A methionine on a strand beside a helix sits at the heart of this site on an ASCH domain-containing protein from Bifidobacterium animalis.

Target: MLSHMMVTAKLRPELWELIATGVKRWELRYGEYVCTPDVFQFIHPDTRMILGYARIVDEVRLVDWTPGLLAQLGTVDVELVEALFKDRRMPVHAYHVIPVEVGELLDGFARRVGDDMALNRELLRGDGKVV

Starting 74-residue minibinder: EKFKIEFDPDDDEDELFDLLSFLFNLSASSSLFSSDDFDDDDNDYFATHFSFDSSSGRLSVKIYNKNDDEILTF

Predicted structure:
């Protein structure tokens, strides 16, 4: 079974620009998601138009963090960190994000589905089962 | 209710791409944020789970809010 989990979330457009240019490598999220995502779909906080997509290639759960640590790791001003991450007891998840064009994401997913179907048909033949 | 999609890799690859593009655009439509079920502006999100079972040829799409409530299933 092939599976992908995409989280759609708001992101300030200036932070998206830092991700898109490779300057910001870690996106910070306050608290716990109900899932383990492998892709972000970022939308503008006011208009909800799509800013862009990013693959998640690593995740670190931070406890006992400081605003300075988060500002450095997430490439954000410490004043913004203090405004958003108010409870030091709440965990913060840092996602290593790599920007990706939507067309590349869709092509990759479609190709993997096609490859899995071809492999499954080959395994069924090689398995000796009556089909 | 779930819907079922069956694929032949030789014949359906372009149709699979079109369907996935439609589903990505559906999940991106922000209409899913218009529900009163999302009440925390800065931490608001929804999640879309795409799963494909190649042995049955079924594509399943489920959308959840931050409270783990299933909003929509395909």
């Amino acid at each position: 079974m092939l599976s992908h989990m995409m989280v759609t979330a708001k992101l300030r457009p200036e932070l998206w620009e830092l991700i898109a240019t490779g300057v910001k490598r870690w996106e910070l999220r306050y608290g716990e998601y109900v899932c383990t995502p492998d892709v972000f779909q970022f939308i503008h906080p006011d208009t909800r138009m799509i800013l862009g997509y990013a693959r998640i290639v690593d995740e670190v759960r931070l406890v006992d963090w400081t605003p300075g640590l988060l500002a450095q790791l997430g490439t954000v001003d410490v004043e913004l960190v203090e405004a958003l991450f108010k409870d030091r007891r709440m965990p913060v998840h840092a996602y290593h994000v790599i920007p990706v064009e939507v067309g590349e994401l869709l092509d990759g997913f479609a190709r993997r589905v096609g490859d899995d179907m071809a492999l499954n048909r080959e395994l069924l033949r090689g398995d000796g089962k009556v089909v | 209710e779930k819907f079922k999609i069956e694929f032949d890799p030789d014949d359906d690859e372009d149709e699979l791409f079109d369907l996935l593009s439609f589903l990505f655009n559906l999940s991106a439509s922000s209409s899913l944020f218009s529900s009163d079920d999302f009440d925390d502006d800065d931490n608001d999100y929804f999640a879309t789970h795409f799963s494909f079972d190649s042995s049955s040829g079924r594509l399943s799409v489920k959308i959840y809010n931050k409270n783990d409530d299933e909003i929509l299933t395909f």

All structures and outcomes here are computed predictions, untested by experiment. Each round alters the baseline, the best design so far. Substituted residues are the binder's, and those they touch are the target's.

## Round 1

Q: Helix residue L16 touches target A110 and V113, strand residue H49 hydrogen-bonds to S3, and S35 has no steady partner. What does L16→I + S35→T + H49→R do?

A: Predicted binding is comparable, so the baseline stays. I16 keeps the same partners, while R49 rests on target M5 without the hydrogen bond.

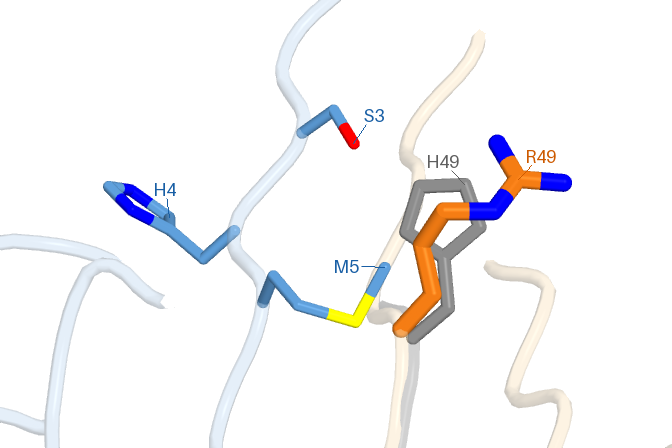
H49→R near target S3 and M5, with the old side chain gray, the new orange and target residues blue. Throughout, dashed lines are the polar contacts of just the one model drawn; the text goes by what most predictions agree on, which may be fewer bonds.

## Round 2

Q: A28 touches target I50, loop residue Y45 meets V7, Y33 and V34, and strand residue F50 meets H4 and M6. What about A28→V + Y45→M + F50→Y?

A: This is a far poorer predicted binder. It cannot be placed reliably, so contacts offer no explanation.

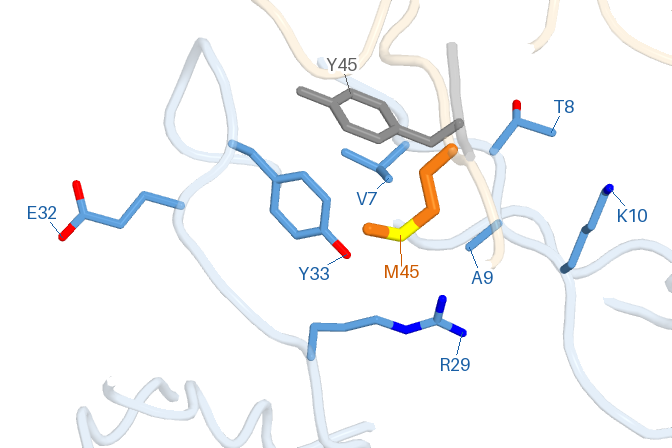
Y45→M near target V7 and Y33.

## Round 3

Q: Along the helix, L16 touches target A110, L20 touches F109, and F24 meets M6, Y53, L105 and L106. How does L16→M + L20→M + F24→L fare?

A: Predicted binding hardly moves. M16 loses contact, but M20 and L24 keep most partners, suggesting some latitude in hydrophobic shape.

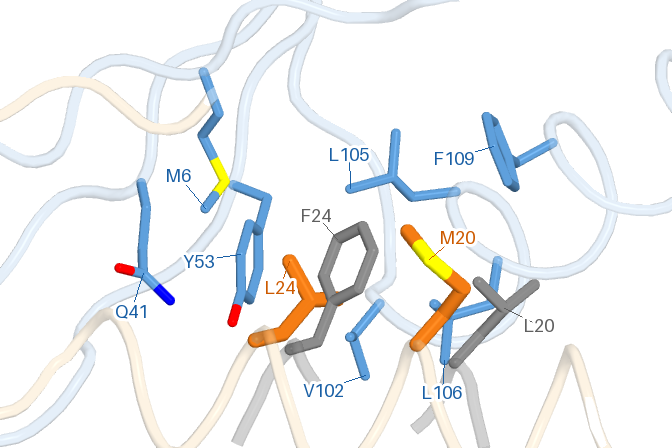
F24→L + L20→M near target M6, Y53 and F109.

## Round 4

Q: S30 touches target R48, N43 grazes Y30, and F46 pairs with T8. What follows S30→I + N43→S + F46→Y?

A: It is an equivalent predicted binder. I30 leaves target R48, but Y46 keeps the backbone bond, which probably matters more.

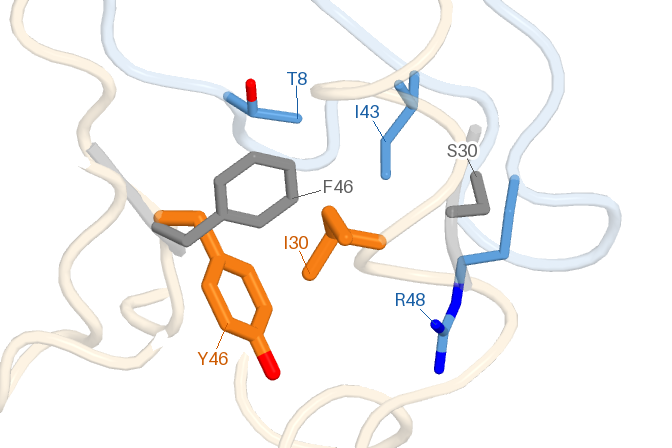
F46→Y + S30→I near target T8 and R48.

## Round 5

Q: F7 touches target M117, while strand residues F46 and F52 pair with T8 and L2, and A47 grazes M6. What does F7→D + F46→L + A47→P + F52→L do?

A: A much poorer predicted binder results, with uncertain placement. Proline lacks an amide hydrogen and may disrupt the strand, though its effect is not isolated.

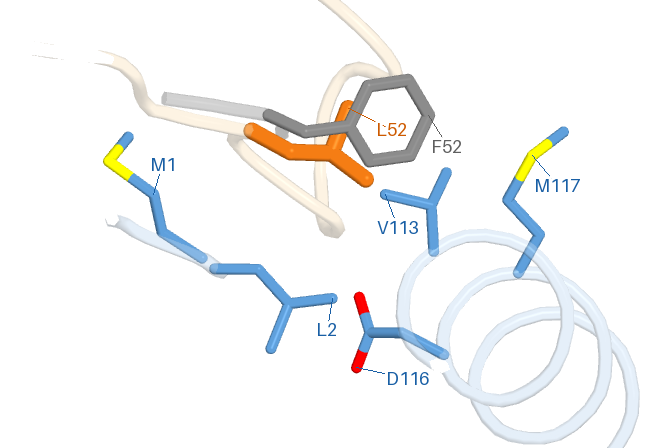
F52→L, overlaid on the earlier pose, near target L2, V113 and M117.

## Round 6

Q: F7 rests on target M117, L16 on A110 and V113, and F50 on M6. What about F7→Q + L16→I + F50→L?

A: Predicted binding holds level. Q7 loses contact, but L50 still pairs with target H4, suggesting that the ring there is dispensable.

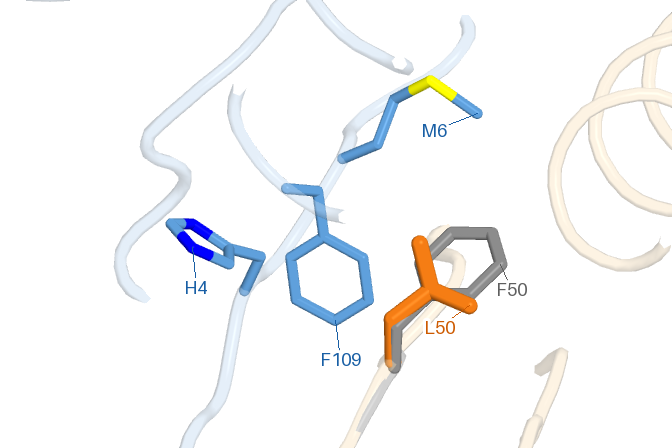
F50→L near target H4 and M6.

## Round 7

Q: Loop residue D8 forms a salt bridge with target R121, L16 touches V113, and S21 grazes L106. How does D8→H + L16→I + S21→N compare?

A: It is a similar predicted binder. N21 settles against target L106, and the salt bridge disappears, so it may contribute little.

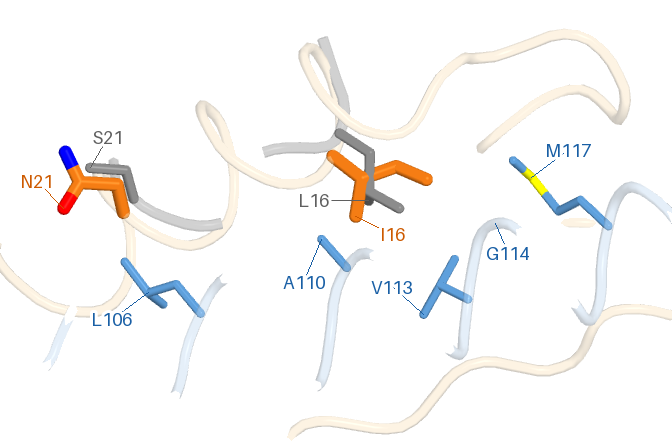
L16→I + S21→N near target L106, A110 and V113.

## Round 8

Q: F7 touches target M117, L16 touches V113, F24 meets M6 and Y53, and H49 bonds to S3. What follows F7→L + L16→I + F24→Y + H49→E?

A: Little changes in predicted binding. Y24 gains a hydrogen bond to target H4 as E49 loses that to S3, perhaps an even trade.

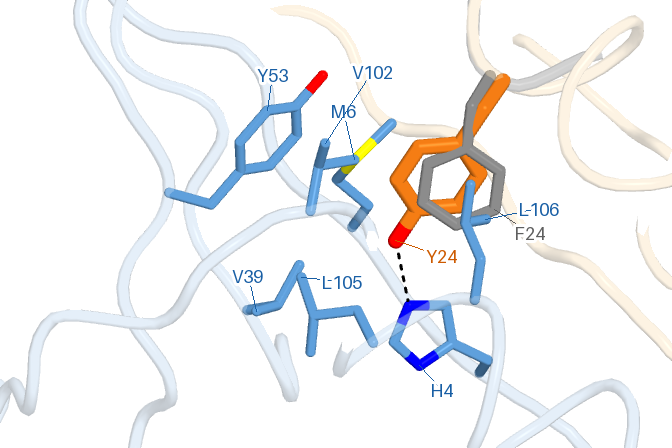
F24→Y near target H4, M6 and Y53.

## Round 9

Q: L16 touches target V113, loop residue F33 meets T8, I43 and R48, and F46 pairs with T8. What does L16→I + F33→K + F46→L do?

A: The variant is a comparable predicted binder. K33 disengages, but I16's packing and L46's backbone bond persist, which may suffice.

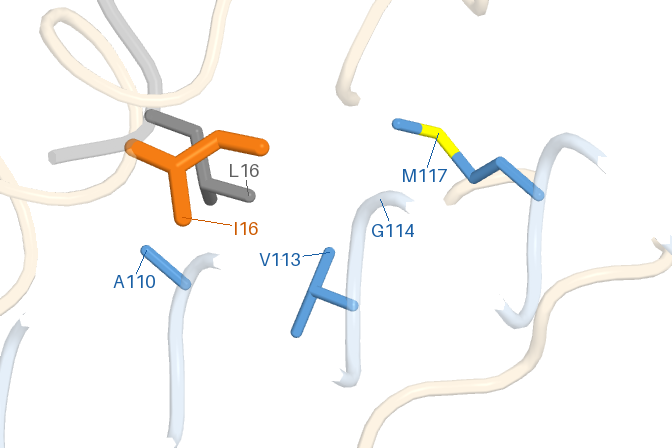
L16→I near target A110 and V113.

## Round 10

Q: F33 touches target I43, Y45 touches V7 and Y33, H49 touches M5, and F50 touches M6. What about F33→D + Y45→I + H49→L + F50→T?

A: This is a far poorer predicted binder, lacking a dependable placement. Removing these rings together may strip too much packing from around the strand.

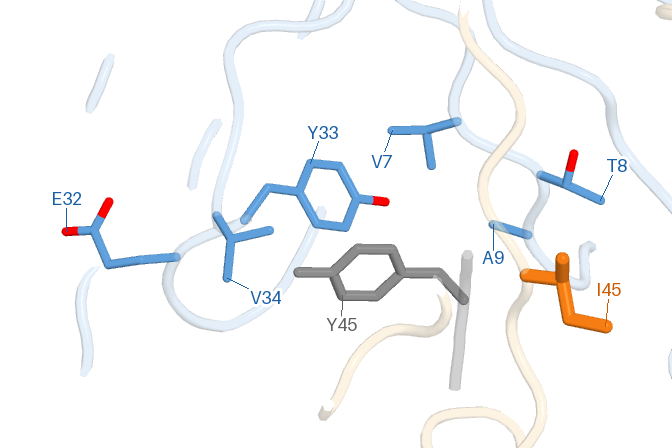
Y45→I, overlaid on the earlier pose, near target V7 and Y33.

## Round 11

Q: S21 grazes target L106, Y45 hydrogen-bonds to the V34 backbone, and F52 lies against V113 and M117. How does S21→K + Y45→W + F52→L fare?

A: It is a poorer predicted binder, and its position is unresolved. Losing tyrosine's hydroxyl or F52's ring could be responsible.

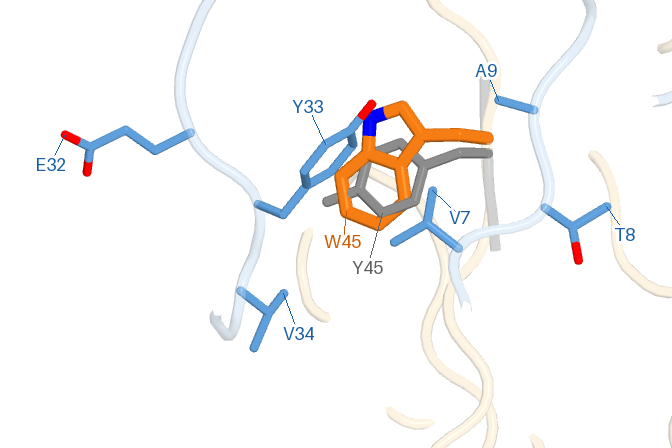
Y45→W near target Y33 and V34.

## Round 12

Q: L16 touches target V113, helix residue A28 touches I50, loop residue D42 grazes L84, and H49 bonds to S3. What follows L16→I + A28→Q + D42→P + H49→R?

A: A better predicted binder emerges and becomes the baseline. Q28 hydrogen-bonds to target Q41, and P42 sets its nonpolar ring against L84. The other substitutions made no evident difference in round 1, so these new contacts are the likelier cause.

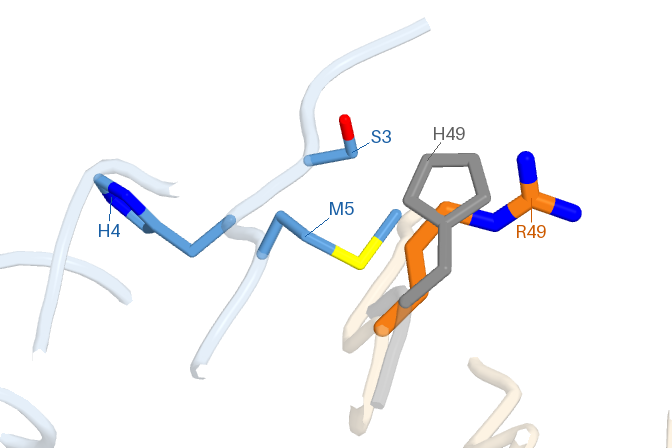
H49→R near target S3 and M5.

## Round 13

Q: Helix residue E13 touches target A110 and R111, S35 grazes R48, and F46 pairs with T8. What does E13→L + S35→T + F46→L do?

A: This is a better predicted binder, and the substitutions carry forward. Their partners stay the same, while binder F38 gains target T8 and binder D41 gains K10. Leucine may suit target A110 and R111's aliphatic stem, but its share is unknown.

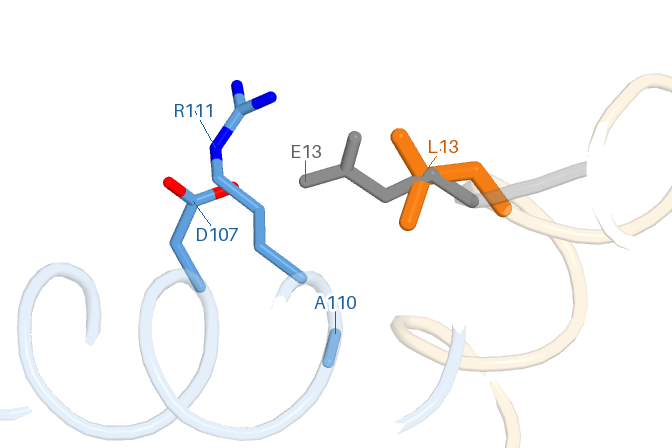
E13→L near target A110 and R111.

## Round 14

Q: I5 touches target M117, loop residue F38 meets T8, K10, I43 and R48, R49 touches S3 and M5, and F50 pairs with H4. What about I5→V + F38→Y + R49→H + F50→W?

A: The result is a much poorer predicted binder. W50 reaches target F109 and V113, but V5 and Y38 disengage and binder Q28 loses its hydrogen bond. Those losses probably outweigh the added packing.

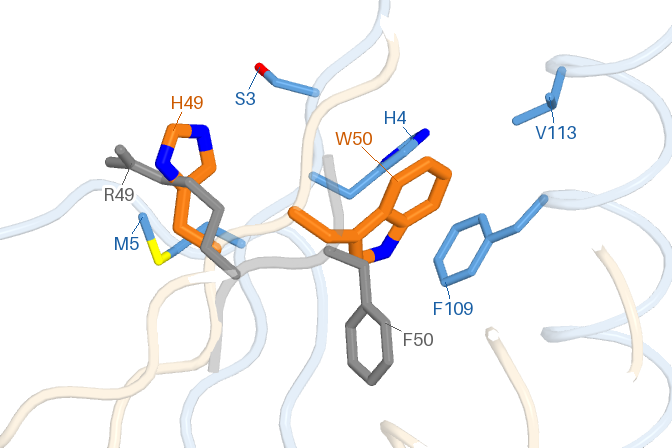
F50→W + R49→H near target H4, M5 and F109.

## Round 15

Q: E6 has no steady partner, L20 touches target F109 and A110, F24 meets M6 and Y53, and R49 touches S3 and M5. How does E6→D + L20→F + F24→Y + R49→Y compare?

A: It is a far poorer predicted binder. F20 trades target A110 for V113, while both tyrosines keep their partners. Crowding at position 20 is possible, but the contacts explain little.

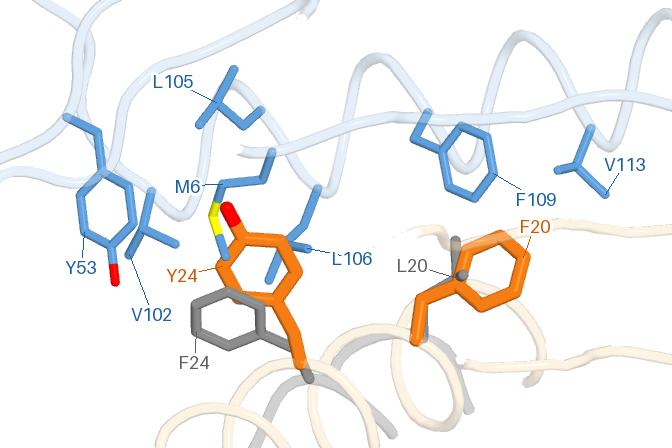
F24→Y + L20→F near target M6, Y53 and F109.

## Round 16

Q: F7 touches target M117, F52 meets L2, V113 and M117, and loop residue D68 touches V34. What follows F7→L + F52→Y + D68→G?

A: The baseline gives way to a better predicted binder. Y52 adds target D116, L7 keeps M117, and binder Y45 leans on V34 as G68 recedes. Tyrosine may suit the polar rim of a hydrophobic patch, though no substitution is tested alone.

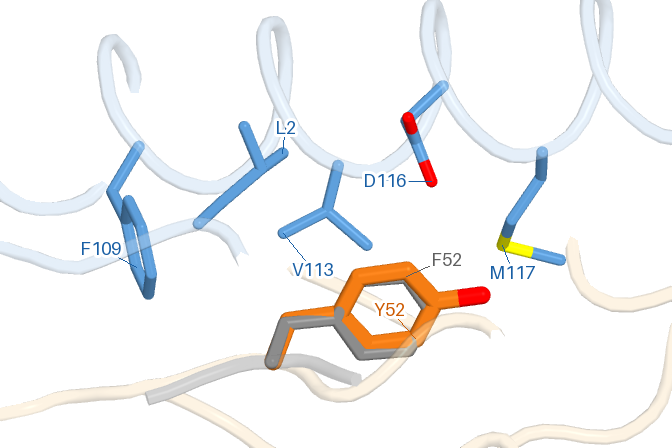
F52→Y near target L2, D116 and M117.

## Round 17

Q: I16 touches target A110, V113 and M117, L20 touches L106, F109 and A110, and D41 hydrogen-bonds to K10. What does I16→L + L20→H + D41→A do?

A: This makes a much poorer predicted binder. The binder shifts, L16 keeps only target A110, H20 leaves F109, and A41 loses K10. Polar histidine plausibly fits this hydrophobic surface badly.

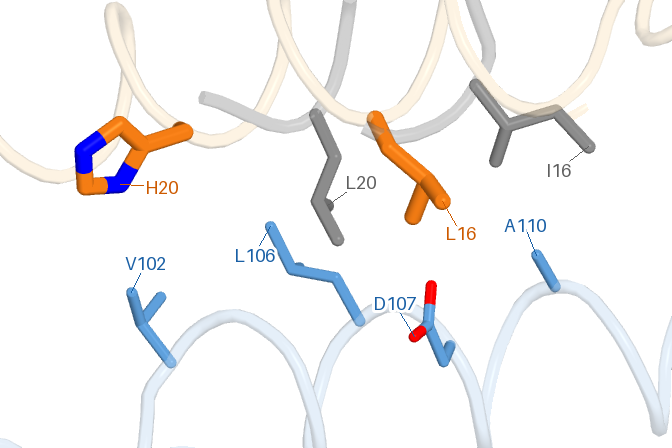
I16→L + L20→H near target V102, L106 and A110, with the old binder overlaid on the new pose.

## Round 18

Q: F33 meets target T8, R48 and I50, D41 bonds to K10, S51 touches M1 and S3, and K66 grazes V34. What about F33→A + D41→E + S51→Y + K66→A?

A: It is a poorer predicted binder. Y51 keeps its partners, but A33, E41 and A66 disengage, and binder F38 loses target T8 and R48, suggesting a loosened loop.

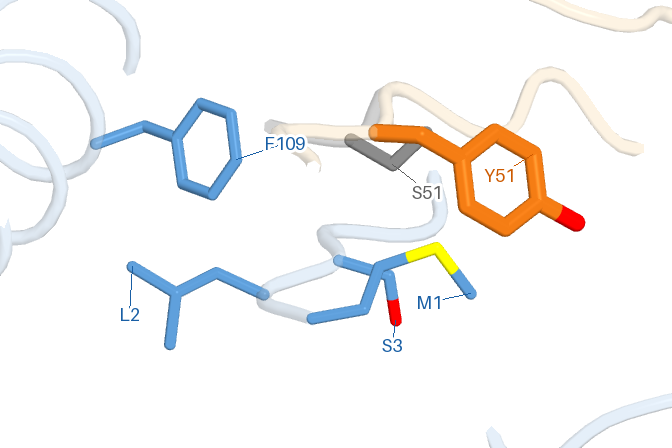
S51→Y near target M1 and S3.

## What the predictions favor

The best design, a far better predicted binder than the start, combines rounds 12, 13 and 16: EKFKIELDPDDDLDEIFDLLSFLFNLSQSSSLFSTDDFDDDPNDYLATRFSYDSSSGRLSVKIYNKNGDEILTF

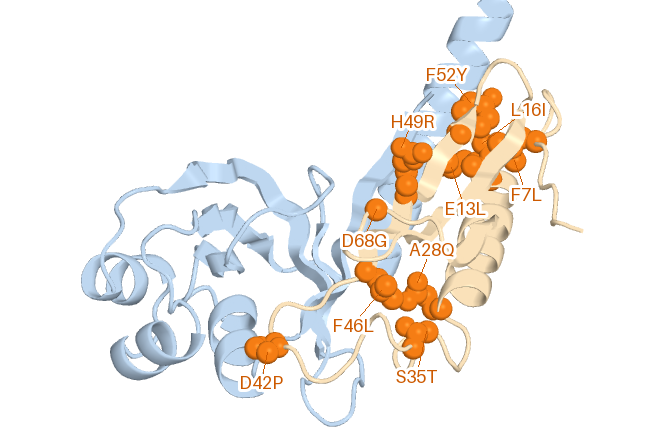
The final complex, with the target pale blue, the binder pale orange and substituted side chains as orange spheres.

The predictions favor a binder strand whose positions 46, 48, 50 and 52 pair with the backbone of target T8, M6, H4 and L2, with tyrosine at 45 and an aromatic ring at 52. On the binder helix, they favor aliphatic side chains at 13, 16 and 20, and sizeable hydrophobic ones at 17 and 24. Binder Q28 supplies a hydrogen bond, while F33, F38, D41 and P42 hold the loop against the target.

Changes to avoid in the binder include replacing Y45 or F38, proline within the strand, leucine at 52, and rings at 20. Each appears only in poorer predicted binders, though always alongside other substitutions.